Computed lessons in binding an acyl carrier protein

The target is a bacterial acyl carrier protein, and the binder is a 94-residue minibinder.

Target sequence: MRSAVFRLVGNAISELNEELGYQELDKISEDTRLLGGDAGLDSLSLVALIVAIEEDVQEAFGRPVTLADERAMSRKNSPYRSVGALVDFIVELLEGCRA

Starting binder sequence: SPAKAAEILKAFREQLEEDVRLMIRYLGMSEEEQEAVRAAAEDLIERGRELIQQGRFLELAKEAERFLERFVPVPDHQVFLLLRIYKAVQAARN

The two are predicted to dock like this:
């Protein structure tokens, strides 16, 4: 599951790079920053990315996820800072639907 | 249509007001900052009405982004709050 989610997120970022020309996101790893650092995504670009990812997850797994999470207001639990954090959060949401 | 524009404006206003309540709760705003963010939100709603009536939704999203950048110092918080507004408008448009 996690590797499939990582691939979905990476594909969405690649599509965004082609549209917006963000060269620093051309090598995607767990530690790739989405906010802050050298990545440079503005809030609206990242929002567009997140909406695209939600749609891709719905299509791939047949289950909706909502990535607008109040954990983003927490200093230590932001799901938006890196690719790895976002992937971990999506997996958590998908596994939570098993109950 | 005018009815659809009114529906979208209602969704935008309601979500923006919820976002402002979260900002006040979580960001430790002084009384002066609370007054400022409420006034700026009312100004945004007024400008948003015209943009929505004209179908200028990218510009609406950019205005919301600028509003959040003004009051919200942490980019992660900006993304969270903007995503809520963006999705509320998108849902009302559909």
């Amino acid at each position: 599951m996690r590797s499939a989610v990582f691939r979905l997120v990476g594909n969405a970022i690649s599509e965004l790079n082609e549209e917006l020309g963000y060269q620093e996101l051309d090598k995607i790893s767990e530690d790739t920053r989405l906010l802050g650092g050298d990545a440079g995504l503005d809030s609206l670009s990242l929002v567009a990315l997140i909406v695209a990812i939600e749609e891709d997850v719905q299509e791939a797994f047949g289950r909706p996820v909502t990535l607008a999470d109040e954990r983003a207001m927490s200093r230590k639990n932001s799901p938006y800072r890196s690719v790895g954090a976002l992937v971990d959060f999506i997996v958590e949401l998908l596994e939570g639907c098993r109950a | 249509s005018p009815a659809k524009a009114a529906e979208i404006l209602k969704a935008f206003r309601e979500q923006l007001e919820e976002d402002v309540r979260l900002m006040i709760r979580y960001l430790g705003m002084s009384e002066e900052e609370q007054e400022a963010v409420r006034a700026a939100a009312e100004d945004l709603i007024e400008r948003g009405r015209e943009l929505i009536q004209q179908g200028r939704f990218l510009e609406l999203a950019k205005e919301a982004e600028r509003f959040l950048e003004r009051f919200v110092p942490v980019p992660d918080h900006q993304v969270f709050l903007l995503l809520r507004i963006y999705k509320a408008v998108q849902a009302a448009r559909n």

Everything said here about structure and binding comes from computational prediction, not from laboratory measurement.

The first variant carries A61G + L82R, and it is expected to be a far weaker binder than the starting design. Binder A61, on helix 3, packs against target L44, while binder L82, on helix 4, packs against target S43, L44 and V47. The variant's predicted pose is too uncertain to show what replaces those contacts. A likely reason for the drop is that arginine brings a positive charge to a place where leucine met mostly greasy side chains, though the loss of the small A61 side chain may also contribute. The starting design remains the best design so far.

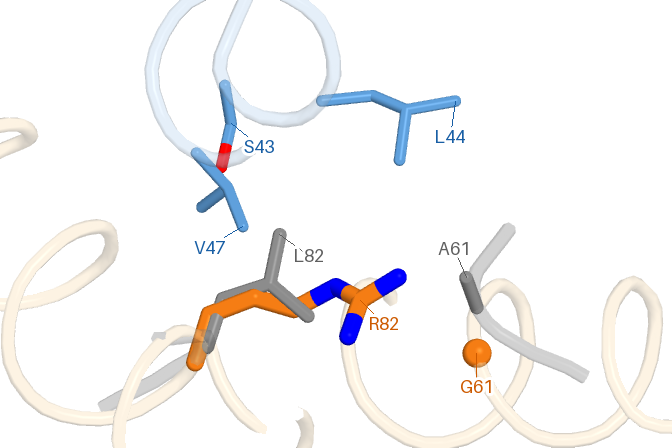
Binder mutations L82R and A61G near target S43, L44 and V47, with the old side chains in gray, the new ones in orange and the target's residues in blue. These views use one predicted model apiece and draw its polar contacts as dashes; the description keeps to bonds found in a majority of the models.

The next variant makes L83H + Q90N on helix 4, and it scores below the starting design in the predictions. Binder L83 packs on target V47, I50 and A68. H83 keeps all three contacts and adds a hydrogen bond to target E54, so the new bond does not bring a net gain. Histidine is more polar than leucine, which probably suits this greasy pocket less well. Q90 touches target V51 and E55 only lightly, and N90 loses even that; elsewhere, binder D76 loses its salt bridge with target R81. The two mutations are not separated, and the starting design is kept.

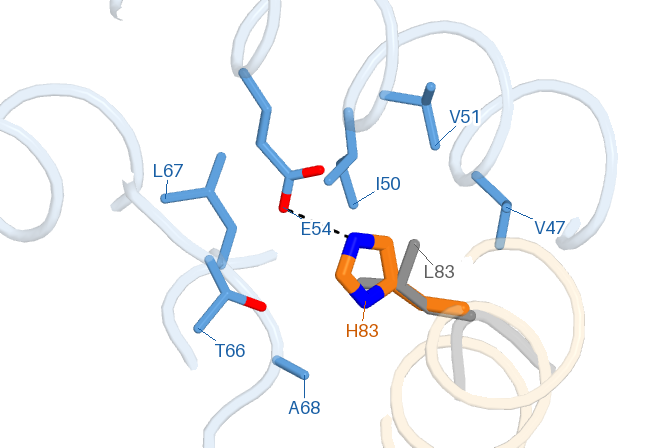
Binder mutation L83H, with target V47, I50, V51, E54, T66, L67 and A68.

Next comes P75M + K87H, again on helix 4, and predicted binding is greatly reduced. In the starting design, binder P75 packs on target L35 and binder K87 forms a salt bridge with target E54. No reliable pose emerges for the variant, so its new contacts cannot be read. Histidine is a weaker carrier of positive charge than lysine, which may cost the pairing with E54, but the share due to P75M is unknown. The starting design still stands.

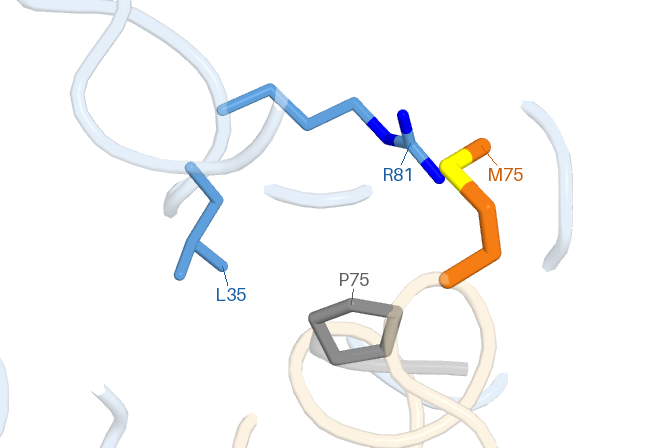
Binder mutation P75M, with the variant laid onto the earlier design's pose, near target L35 and R81.

The variant with D43E + D76G is predicted to bind better than the starting design, and it becomes the best design so far. Binder D43, on helix 2, has no steady contact with the target, and neither does E43. Binder D76, on helix 4, packs on target L35 and S78, hydrogen-bonds to S78 and pairs with R81. G76 gives up nearly all of this, keeping only light touches on L35, S78 and Y80 of the target, and binder V79 also loses its packing on L35. The contacts therefore do not explain the improvement. What the result does show is that the polar contacts of D76 are not essential in the prediction. Both mutations are carried forward.

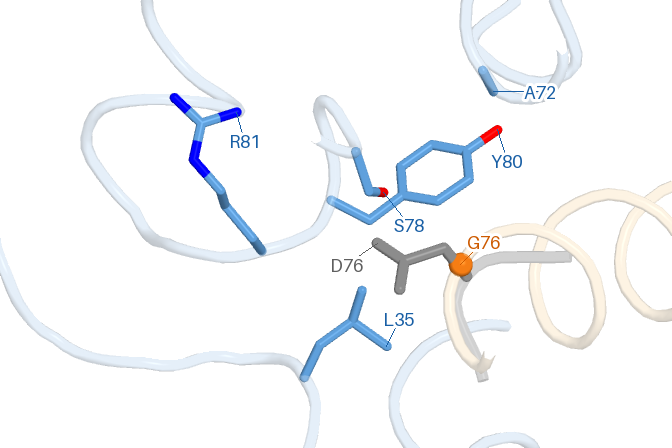
Binder mutation D76G, with target L35, A72, S78, Y80 and R81.

On that background, E65Q + F80Y is predicted to be advantageous, and this variant becomes the new best design so far. Binder E65, on helix 3, packs on target S43 and hydrogen-bonds to the backbone of L44, but it also lies near the acidic D42 of the target. Q65 hydrogen-bonds to D42 and S43 instead. Swapping a negative side chain for a neutral one plausibly removes a repulsion. At position 80, on helix 4, the tyrosine packs on the same target residues as the phenylalanine did: A68, D69, E70, A72 and M73. The two mutations arrive together, so neither can be given the credit alone. Both are kept.

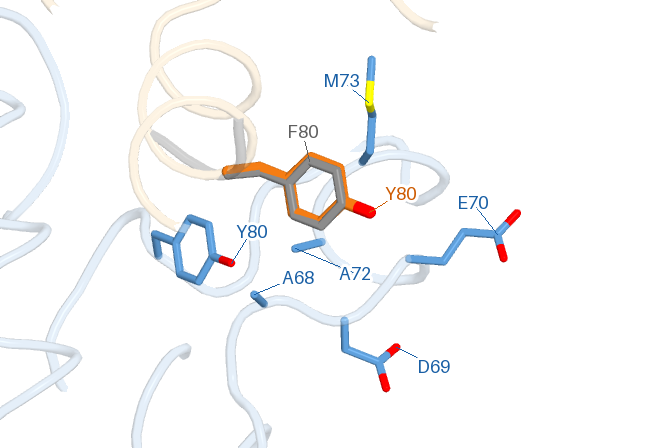
Binder mutation F80Y, with target A68, D69, E70, A72, M73 and Y80.

The variant with E69N + Y80R is expected to be a far weaker binder than the best design so far. Binder E69, on helix 3, only grazes target S43, whereas binder Y80 packs across target A68, D69, E70, A72 and M73. The pose is again too uncertain to say where the new side chains go. The likelier culprit is Y80R, which removes an aromatic ring from a broad contact, although E69N is not tested separately. The design before this one is retained.

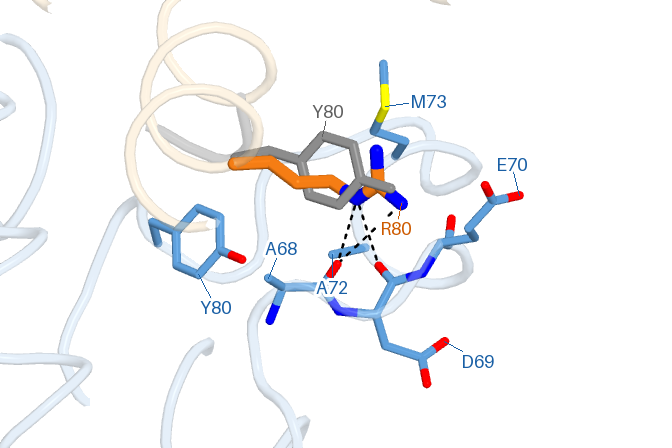
Binder mutation Y80R, with target A68, D69, E70, A72, M73 and Y80.

With R25K + E35A, predicted binding is essentially unchanged. Binder R25 is on helix 1 and E35 on helix 2, and neither has a steady contact with the target before or after the change. The lysine also keeps the positive charge of the arginine. Binder Y26 loses its packing on target M73 in this model, without a visible penalty. As there is no gain, the best design so far is not replaced.

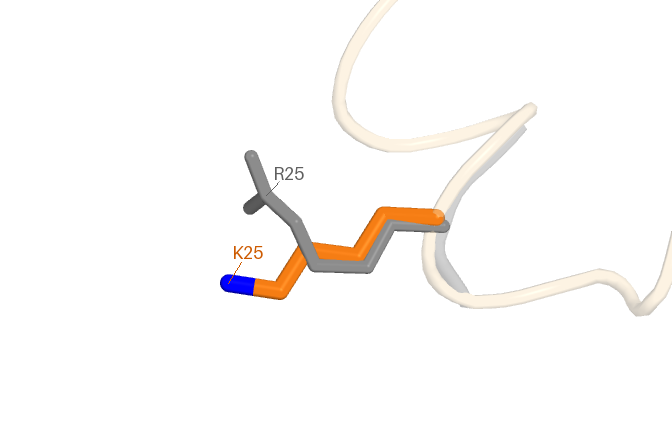
Binder mutation R25K, with no target residue close enough to be drawn.

The variant with Q65E + R84P scores far below the best design so far in the predictions. It puts the glutamate back on helix 3, where it again sits near target D42, hydrogen-bonds to the backbone of S43 and L44, and packs on both. Binder R84, on helix 4, lightly touches target A68, and P84 has no steady contact. Several contacts are gained nearby: binder Q78 hydrogen-bonds to target S43, L82 packs on S43, and Y86 packs on A48. More contacts evidently do not mean better predicted binding here. Proline tends to disrupt helices and the glutamate restores a like charge, so either mutation could be responsible. Q65 and R84 stay.

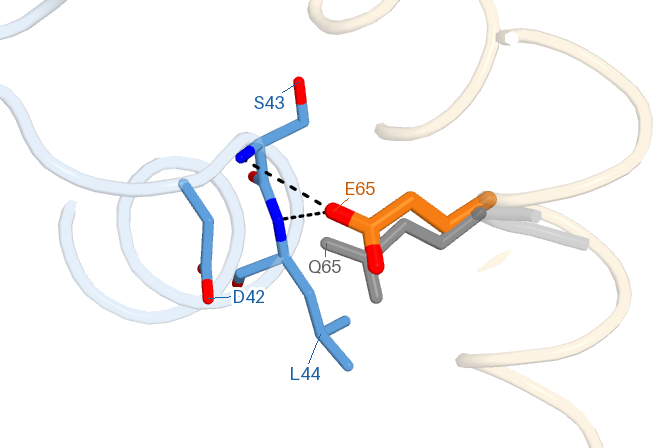
Binder mutation Q65E, with target D42, S43 and L44.

R25K + A40G is predicted to be tolerated, scoring about level with the best design so far. This time K25, on helix 1, forms a salt bridge with target E70, which R25 does not. Binder A40, on helix 2, is away from the target, as is G40. The extra charge pair brings no clear predicted benefit, perhaps because it sits at the margin of the contact. The best design so far is unchanged.

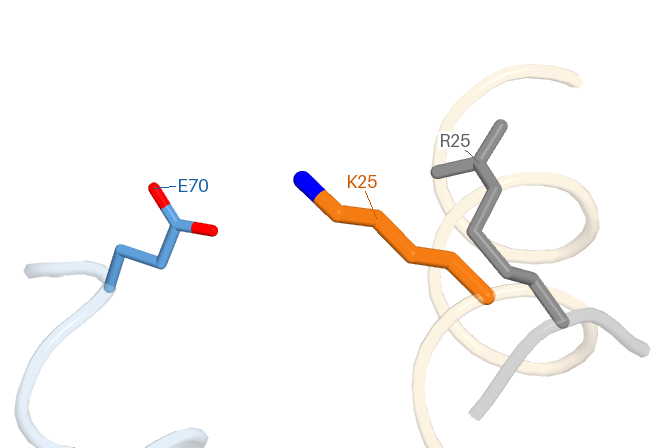
Binder mutation R25K, with target E70.

R25K + V74D also leaves predicted binding about where it was. Here K25 makes no steady contact, so the salt bridge seen in the previous variant is not a dependable feature. Binder V74 lies in the loop before helix 4 and does not steadily touch the target, and neither does D74. The absence of contacts fits the flat result, and the best design so far is kept.

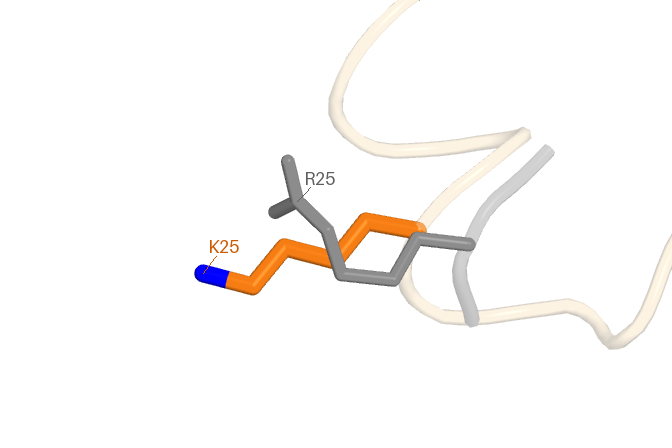
Binder mutation R25K, with no target residue close enough to be drawn.

The variant with Y86Q + K87T, two neighbors on helix 4, is predicted to bind worse than the best design so far. Binder Y86 packs on target L44, V47 and V51, while Q86 reaches only V47. Binder K87 pairs with target E54, and T87 has no steady contact. Threonine is uncharged and cannot replace that salt bridge, which probably accounts for part of the loss. How much belongs to each position is not settled by this variant, and Y86 and K87 are retained.

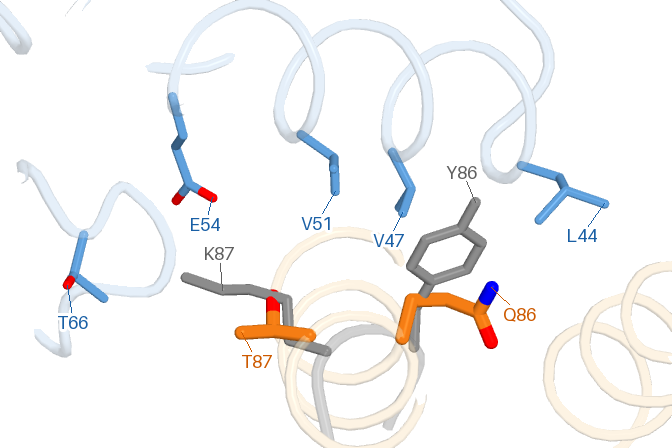
Binder mutations Y86Q and K87T, with target L44, V47, V51, E54 and T66.

L16V + R47K is predicted to be neutral against the best design so far. L16 is on helix 1 of the binder and R47 on helix 2, and neither residue, old or new, steadily contacts the target. Both changes are conservative, one greasy side chain for another and one positive charge for another. Binder L82 picks up packing on target S43, with no visible effect on the outcome. Neither mutation is carried forward.

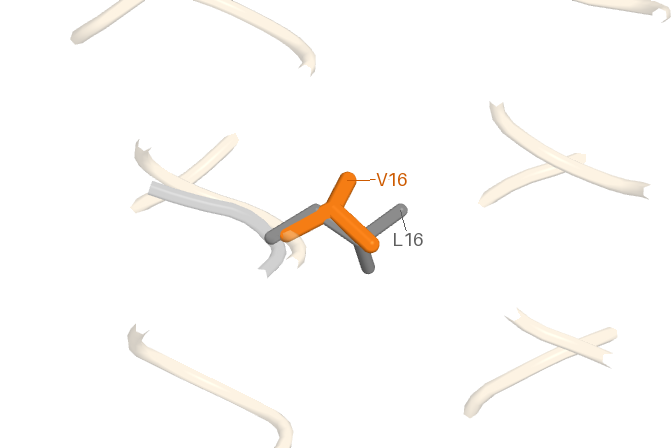
Binder mutation L16V, with no target residue close enough to be drawn.

For R25K + Q53E, the predictions again show no real difference from the best design so far. K25, on helix 1, and E53, on helix 2, both lack steady target contacts, just as the original residues do. Binder L82 once more gains packing on target S43, and once more this changes little. The best design so far stays in place.

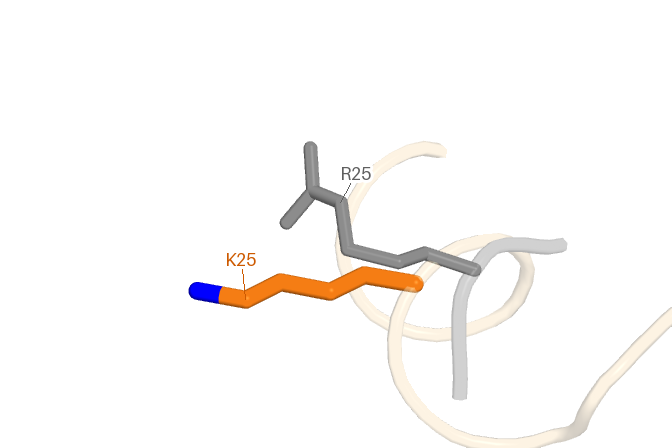
Binder mutation R25K, with no target residue close enough to be drawn.

Y26D + L82F is predicted to be tolerated, with binding about equal to that of the best design so far. Binder Y26, on helix 1, packs on target M73 and hydrogen-bonds to its backbone; D26 barely reaches it. On helix 4, F82 keeps the packing of L82 on target L44 and V47 and adds S43, while binder V79 loses its own packing on S43. Phenylalanine is still greasy, which probably lets it fit where leucine did. A small cost at one position could be hidden by a small gain at the other. The best design so far is kept.

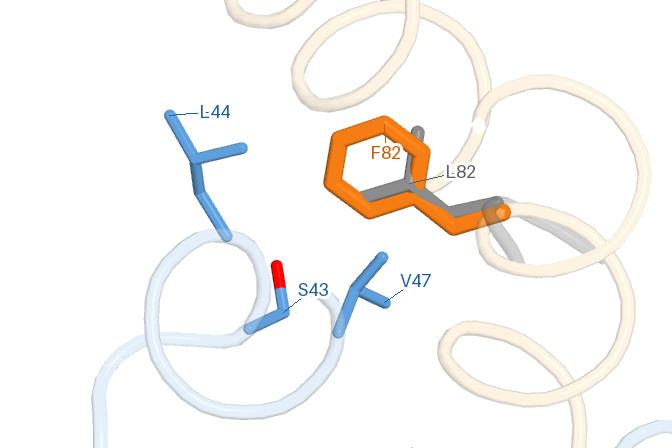
Binder mutation L82F, with target S43, L44 and V47.

The variant with H77I + Y80R, both on helix 4, is expected to be a far weaker binder. Binder H77 packs on target M73 and hydrogen-bonds to its backbone, whereas I77 only brushes it. R80 keeps packing on M73 but loses A68, D69, E70 and A72 of the target. Binder Y26 also loses its packing on M73, while Q65 gains packing on L44 and L82 on S43. The shrunken contact at position 80 is a plausible main cause, but H77I may add to it. The best design so far keeps both original residues.

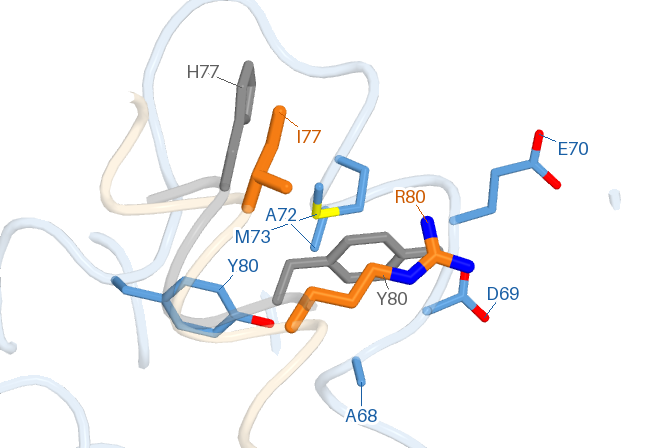
Binder mutations Y80R and H77I, with target A68, D69, E70, A72, M73 and Y80.

With Y26R + L83F, predicted binding is again strongly reduced. R26 trades the contacts with target M73 for a salt bridge with target E70. F83 packs on V47, I50 and A68 as L83 does, and adds V51, E54 and L67. Binder L22 and L82 gain packing as well, on M73 and S43 respectively. The contact list looks richer, so it does not explain the loss; the larger ring at position 83 may be too bulky for its surroundings. The best design so far is unchanged.

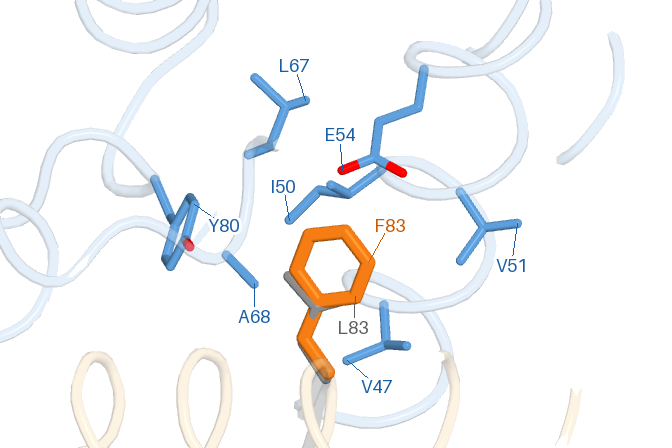
Binder mutation L83F, with target V47, I50, V51, E54, L67, A68 and Y80.

P75M + Y80W is predicted to be highly damaging relative to the best design so far. M75 still packs on target L35. W80 keeps every packing contact of Y80 and adds hydrogen bonds to the backbone of target A68 and D69, while binder L82 gains packing on S43 and K87 a hydrogen bond to T66. Nothing in these contacts accounts for the drop. Tryptophan's extra size is one possible reason, and P75M is another. P75 and Y80 remain.

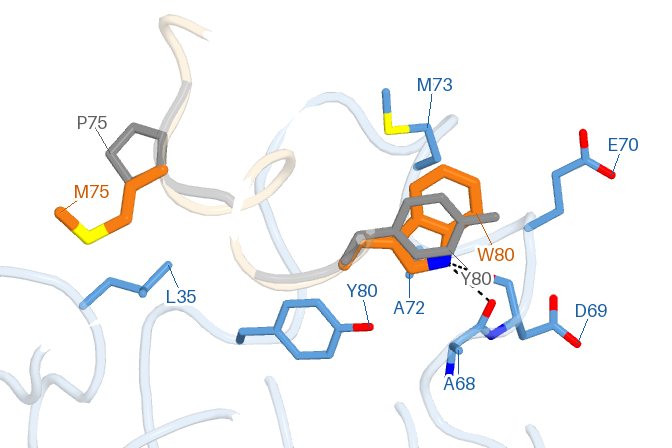
Binder mutations Y80W and P75M, with target L35, A68, D69, E70, A72, M73 and Y80.

The variant with Y26I + K87N scores below the best design so far in the predictions. I26 still packs on target M73 but loses the hydrogen bond to its backbone. N87 gives up the salt bridge with target E54 and only lightly touches V51 and A68. Binder Y86 loses its packing on L44, while L82 gains S43. Asparagine carries no charge to pair with E54, which is a reasonable explanation for at least part of the loss. The best design so far stands.

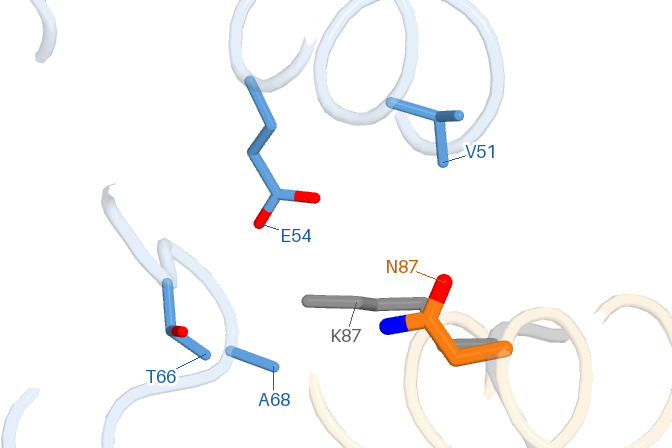
Binder mutation K87N, with target V51, E54, T66 and A68.

E69T + Y86R leaves predicted binding about the same as in the best design so far. T69, on helix 3, loses the faint touch on target S43. R86, on helix 4, packs only on V47, where Y86 also reaches L44 and V51. Binder A61 loses its packing on L44, but Q65 gains packing there and L82 gains S43. The long arginine side chain may make up for some of the lost ring contact, so tyrosine is not strictly required at position 86. Neither mutation is adopted.

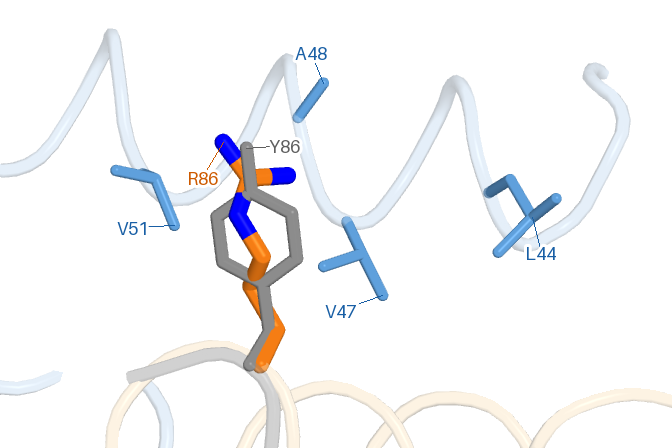
Binder mutation Y86R, with target L44, V47, A48 and V51.

The best design overall is therefore the one carrying D43E, D76G, E65Q and F80Y, and it is predicted to bind far better than the starting design.

Final binder sequence: SPAKAAEILKAFREQLEEDVRLMIRYLGMSEEEQEAVRAAAEELIERGRELIQQGRFLELAKEAQRFLERFVPVPGHQVYLLLRIYKAVQAARN

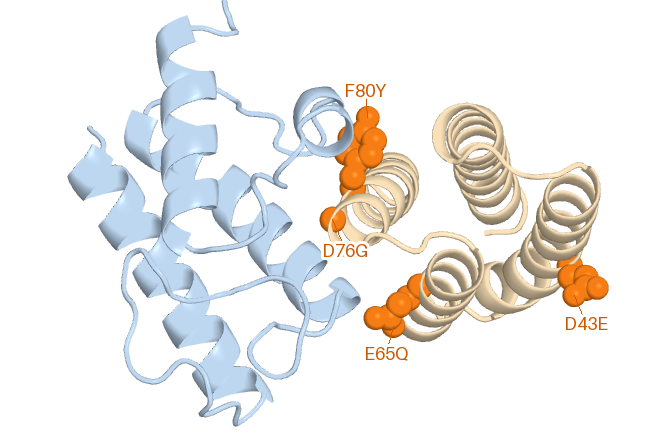
The whole final complex, with the target in pale blue, the binder in pale orange and the side chains that differ from the start shown as orange spheres.

What the predictions favor for this target is a binder whose helix 4 carries most of the interface. Its center should be greasy: leucine at binder position 82 meets target L44 and V47, and phenylalanine appears acceptable there, while the variant with arginine fares far worse. Leucine at position 83 meets target V47, I50 and A68; the variants with histidine and phenylalanine both lose, though each carries a second mutation.

Position 80 favors an aromatic side chain of moderate size against target A68 to M73. Tyrosine is in the best design, and arginine is far worse in both variants that contain it. Tryptophan also appears in a poor variant, but alongside P75M, which is itself present in two strongly reduced variants. Keeping proline at position 75 is thus the safer choice.

Position 87 favors a lysine facing target E54, since every variant that replaces it is predicted to bind worse, always with another mutation present. On helix 3, a neutral glutamine at position 65 seems better suited than glutamate to the neighborhood of target D42, although no variant isolates that change. Position 76 does not need its aspartate, and the variant with glycine there is better for reasons the contacts leave open.

Other positions are more forgiving. Y26 and Y86 touch the target, yet each can be replaced in at least one variant without a clear predicted loss. Changes at positions far from the target, such as 16, 35, 40, 47 and 53, make little difference. The main things to avoid are a charge in the greasy center, an added negative charge near target D42, and a proline within helix 4. A longer list of contacts is also a poor guide by itself, because several variants gain contacts and are still predicted to bind far worse.